# Reading a minibinder interface on adenylyl-sulfate kinase

A loop proline sits in the midst of this site on adenylyl-sulfate kinase, with nonpolar side chains and several charged residues around it. A 69-residue minibinder meets this surface mainly through its third helix. All structures and binding effects here are computed rather than measured, so they may be mistaken.

Target sequence: MMTSANVTWHEGAVGRMERWQSLGARGATLWFTGLPASGKSTVAAAVEARLVRDGRAAYRLDGDNLRHGVCGDLGFSPADREENVRRTAEVARLLADAGTIAIVSVVSPFAAGRAAARALHERDGLQFVEIFVNTPVEECIRRDPKGLYKRARAGELQGMTGVDAPYEAPVDPDVELTFGCDVGEAVERVLSALDPAPAAVRGTQPAR

Starting binder: MKELLNKLKEIVEQEDLNEDQAAPLFGEMLGEYMDERGLDAEWFAENKQLITSVYMEFFFYWEYVKAQR

The proline is target P36, initially touched by binder Y55, M56 and F59. Each variant is made from the best design so far and compared with it. Swaps are always in the binder, and target residues are identified as such.

## 1. D35→G/D40→A

D35 in helix 2 grazes target K146, while loop residue D40 has no lasting contact. The variant is expected to be a weaker binder.

The binder shifts, and both new residues only brush target R151. These contacts explain little, though glycine may destabilize the helix.

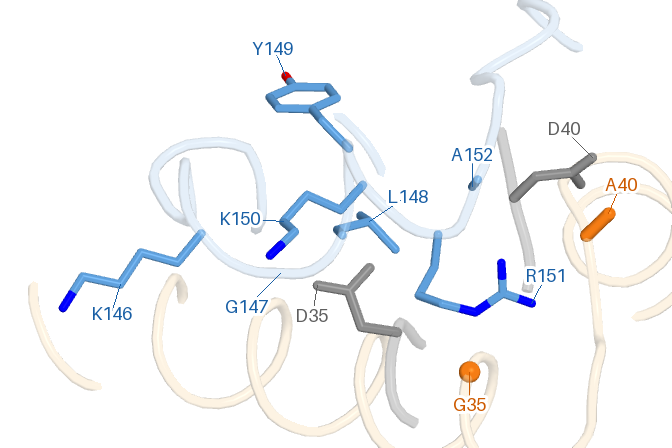
D35→G/D40→A near target K146 and R151, with old side chains gray, new ones orange and target residues blue. Dashes in these pictures mark polar contacts in a single prediction; a bond that most other predictions lack is treated as absent in the text.

## 2. Q49→N/F60→Y

In helix 3, Q49 makes no steady contact, while F60 lies against target R81 and A165 and has a backbone hydrogen bond to that arginine. Together, the swaps are expected to enhance affinity.

In a shifted pose, N49 hydrogen-bonds to the backbone of target V163 and touches target P166, as T52 and S53 now do. Y60 still meets target R81, without the hydrogen bond. The shorter amide may fit the target loop better, though neither swap is tested alone. Both carry forward.

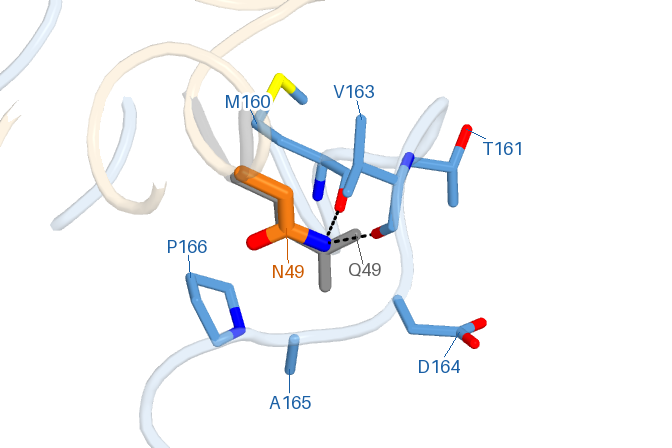
Q49→N beside target V163 and P166, with the old binder overlaid on the new pose.

## 3. L50→W/E57→Q

On helix 3, L50 touches target V163 and E57 forms a salt bridge with target R81. This pair is expected to reduce affinity.

W50 keeps the valine contact, but neutral Q57 has no steady partner. The binder moves and N49 loses its hold on the target loop. Those losses may outweigh a new bridge from E63 to target R81.

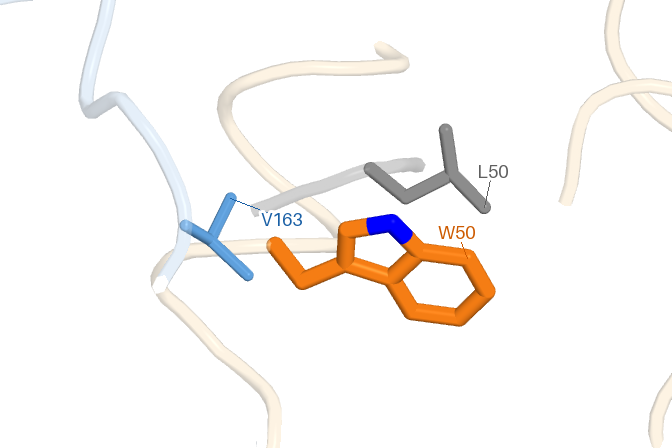
L50→W beside target V163.

## 4. F44→Y/E57→H

F44 in helix 3 rests on target E138 and I141, and E57 pairs with target R81. The result is expected to be a weaker binder.

In the altered pose, Y44 meets target Y149 and H57 merely grazes target A165. Losing both the salt bridge and the N49 hydrogen bond is a plausible cause.

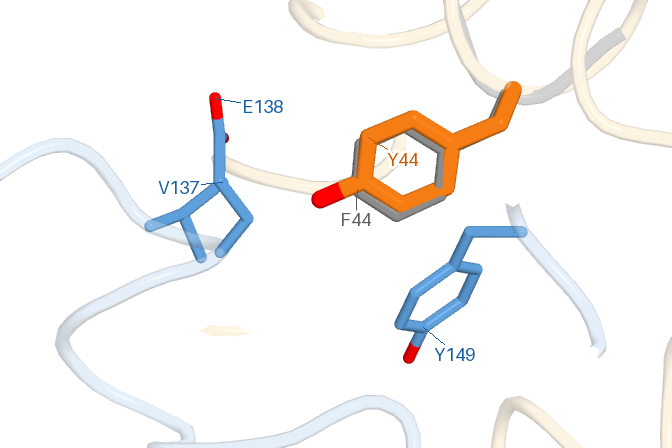
F44→Y near target E138 and Y149, with the old binder overlaid on the new pose.

## 5. L50→F/E57→K

These swaps enlarge the residue against target V163 and reverse the charge facing target R81. They are expected to reduce affinity.

The binder repositions, with F50 touching target G159, M160 and V163, and K57 pairing with target D164. These gains apparently cannot replace the original salt bridge and the N49 hydrogen bond, which again disappear together.

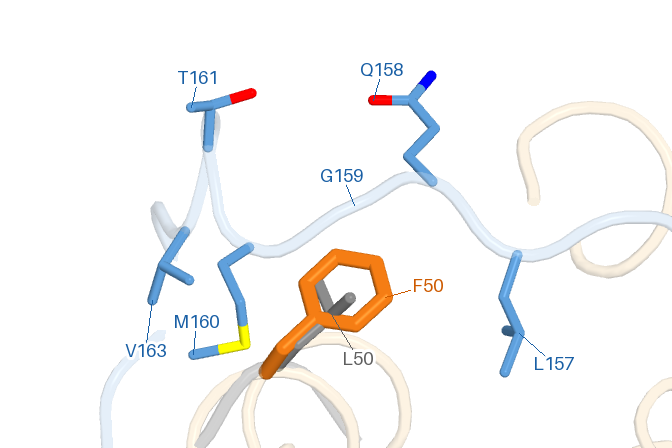
L50→F near target G159, M160 and V163, with the old binder overlaid on the new pose.

## 6. A41→Q/K66→N

At opposite ends of helix 3, A41 sits against target K146 and L148, and K66 forms a salt bridge with target D64. This variant is expected to bind more weakly.

Neither amide finds a steady partner, and N49 leaves the target loop as the pose changes. Glutamine may be too long for the alanine's place, but its effect cannot be separated from the other swap.

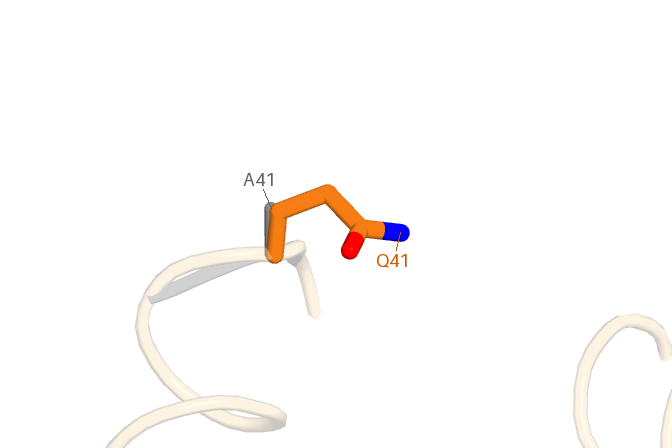
A41→Q, with the old binder overlaid on the new pose and no target residue close enough to draw.

## 7. F26→W/Y55→F

F26 in helix 2 touches target I141. Y55 nestles among target P36, V137, C140 and I141, hydrogen-bonding to the proline's backbone. The swaps are expected to reduce affinity sharply.

W26 still touches the isoleucine and F55 retains most of the packing, but the hydrogen bond goes with the hydroxyl. Leaving a backbone group unpaired in nonpolar surroundings could be costly, as could the tryptophan's bulk.

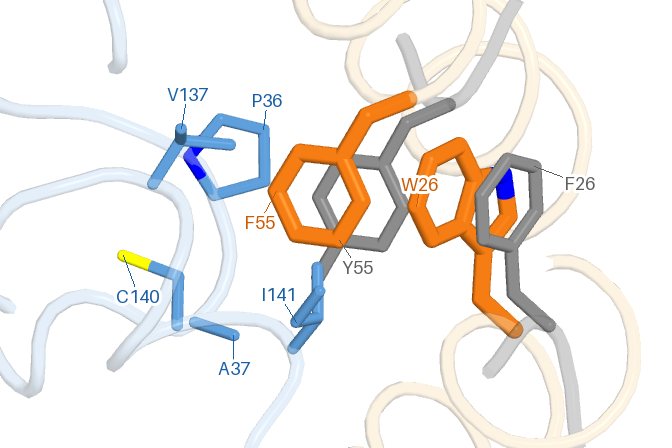
F26→W/Y55→F around target P36, V137, C140 and I141.

## 8. L30→Y/A45→R

L30 in helix 2 brushes target I141, and A45 in helix 3 touches target L157. With both enlarged, the design is expected to be a much weaker binder.

Neither new side chain holds a contact. Their size may force the accompanying change of pose, which new contacts along helix 2 apparently fail to offset.

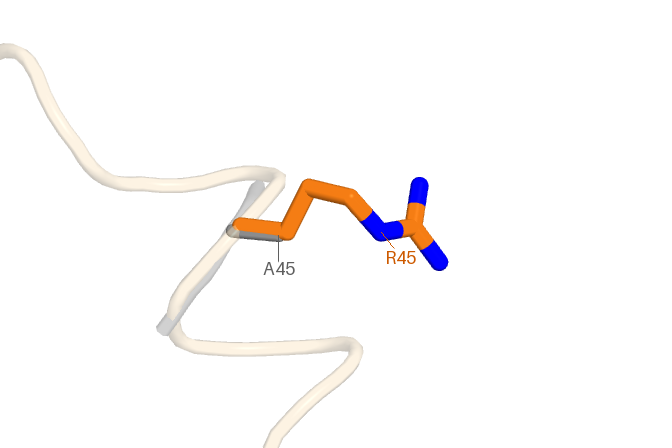
A45→R, with the old binder overlaid on the new pose and no target residue within drawing range.

## 9. F26→V/A41→W

F26 leans on target I141, and A41 on target K146 and L148. Replacing them is expected to reduce affinity greatly.

V26 keeps its partner, and W41 reaches target L148, A152 and L157. Elsewhere, P24 loses target R142 and N49 loses target P166. The contacts hardly explain so large a drop, though valine's smaller surface and poorer helix preference may contribute.

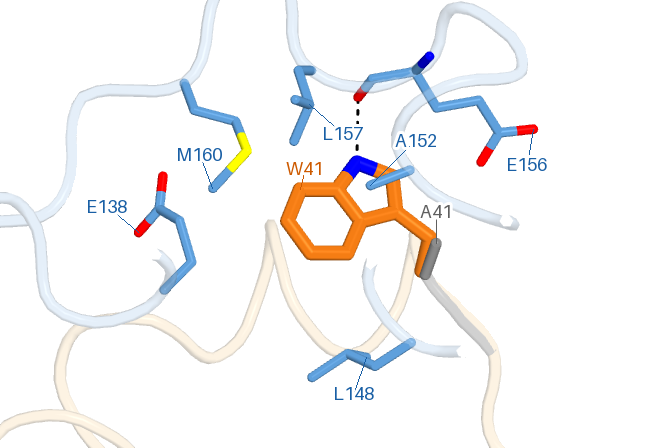
A41→W near target L148, A152 and L157, with the old binder overlaid on the new pose.

## 10. F59→M/K66→S

F59 in helix 3 covers target P36, while K66 pairs with target D64. The variant is expected to be a stronger binder.

M59 stays on the proline and S66 has no steady contact. Y61 now meets target F76, which E63 leaves. Flexible methionine may fit the proline better, although the swaps are not tested separately. The lysine's salt bridge appears dispensable here, and both swaps join the best design so far.

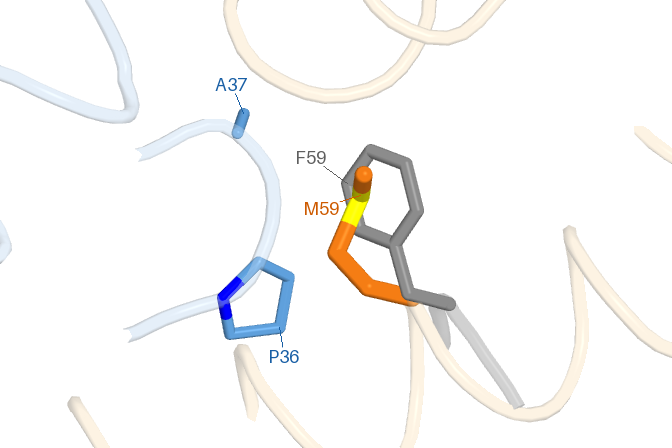
F59→M beside target P36 and A37.

## 11. P24→G/K48→E

P24 in helix 2 touches target R142. K48 in helix 3 lies along target V137 and M160 and forms a salt bridge with target E138. A much weaker binder is expected from this pair.

G24 only grazes target I141, and E48 keeps just the valine contact. N49, T52 and S53 all slip off target P166. Charge reversal probably disfavors the old pose, and glycine may loosen helix 2.

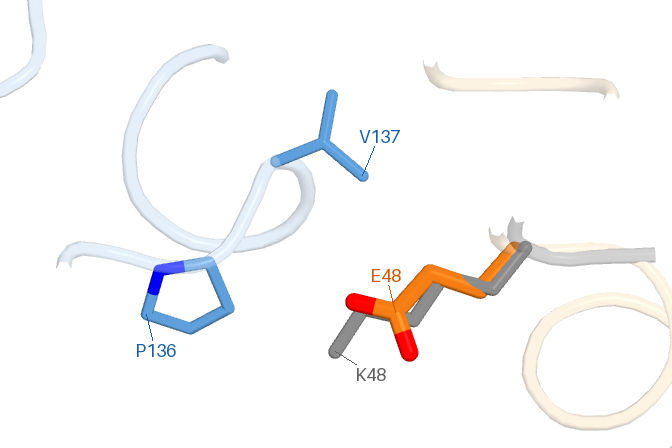
K48→E near target P136 and V137, with the old binder overlaid on the new pose.

## 12. A45→E/S53→N

In helix 3, A45 now lightly touches target A152, and S53 rests on target P166. The swaps are expected to reduce affinity.

N53 preserves the proline contact, but the shifted pose puts E45 near target E138 and separates Y61 from target F76. Repulsion between the two glutamates is a likely contributor.

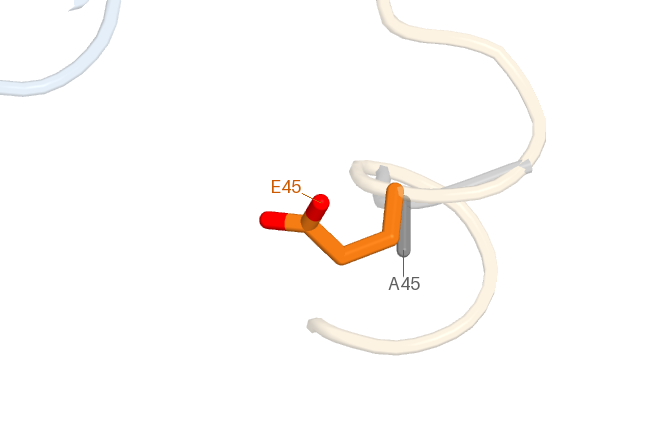
A45→E, with the old binder overlaid on the new pose and no target residue near enough to show.

## 13. F44→L/M59→T

F44 now lies against target E138 and Y149, and M59 against target P36. This design is expected to be a far weaker binder.

L44 makes no steady contact, while T59 still reaches the proline. As the binder moves, N49 and T52 lose target P166. Leucine may lack the ring's reach, and threonine may suit the helix poorly.

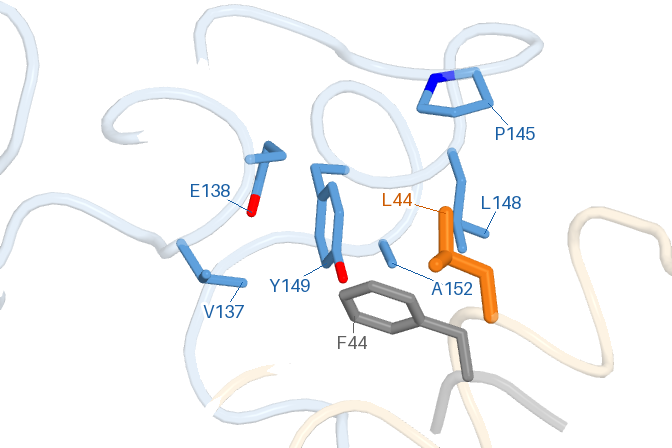
F44→L near target E138, L148 and Y149.

## 14. E28→K/Y60→Q

E28 in helix 2 has no regular partner, whereas Y60 touches target F76 and R81. Affinity is expected to stay about the same.

K28 also lacks a partner. Q60 loses the phenylalanine but stays on the arginine and adds a backbone hydrogen bond to it, perhaps an even trade. Neither swap is kept.

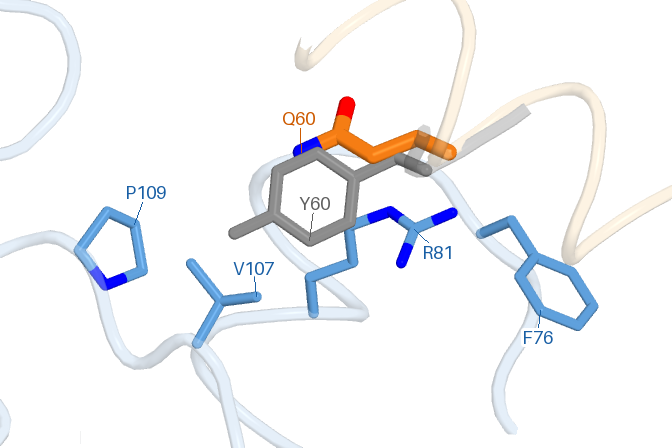
Y60→Q near target F76 and R81.

## 15. L8→A/E46→K

L8 in helix 1 has no steady target contact, and E46 in helix 3 skims target T161. The variant is expected to bind about as well as the best design so far.

A8 remains uninvolved and K46 only brushes target Q158 and G159, suggesting that both positions are peripheral. These swaps are not carried forward.

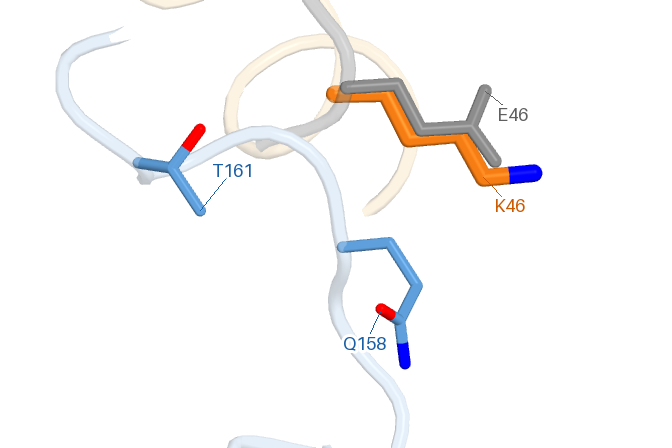
E46→K near target Q158 and T161.

## 16. M34→F/Y60→E

M34 in helix 2 grazes target Y149, and Y60 rests against target F76 and R81. The combination is expected to reduce affinity.

F34 gains target L148, while E60 keeps both partners and adds a salt bridge to the arginine. The contacts do not explain the loss, though stripping water from a carboxylate can cost more than its bridge returns.

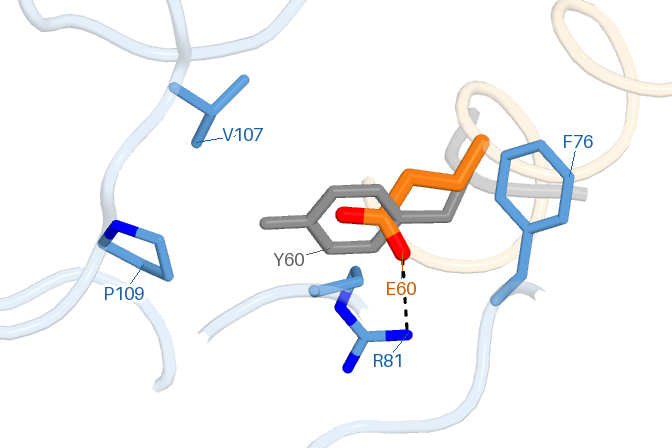
Y60→E near target F76 and R81.

## What this target wants from a binder

The best design overall is variant 10, which carries Q49→N/F59→M/F60→Y/K66→S. It is expected to be a much stronger binder than the start, and its interface is predicted with confidence.

Final binder: MKELLNKLKEIVEQEDLNEDQAAPLFGEMLGEYMDERGLDAEWFAENKNLITSVYMEFMYYWEYVSAQR

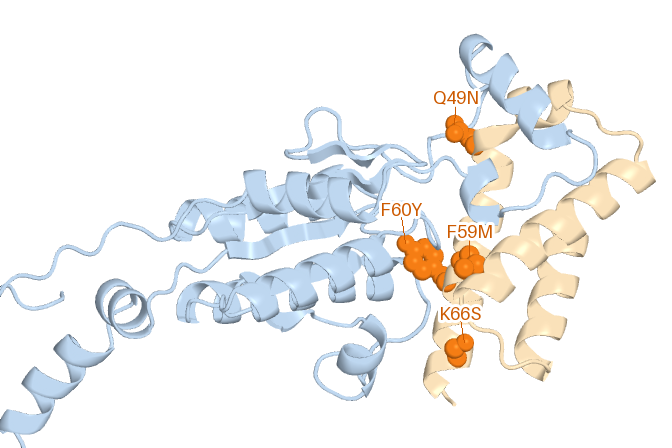
The final complex, with the target pale blue, the binder pale orange and side chains that differ from the start as orange spheres.

Because the swaps come in pairs, preferences at single positions are inferences. Around target P36, the predictions favor tyrosine at binder position 55, for packing and a backbone hydrogen bond, alongside methionines at 56 (never varied) and 59. They also favor a short amide at 49 to meet the backbone of target V163, with T52 and S53 against target P166.

The favored designs keep phenylalanines at 26 and 44, a positive K48 facing target E138, and a negative E57, which can pair with target R81. Aromatic residues at 60, 61 and 64 cover target F76, although glutamine appears acceptable at 60.

The predictions argue against enlarging the alanines at 41 and 45, removing the Y55 hydroxyl, or reversing the charge at 48. They also disfavor gaining a contact or salt bridge at the price of pulling N49 off the target loop.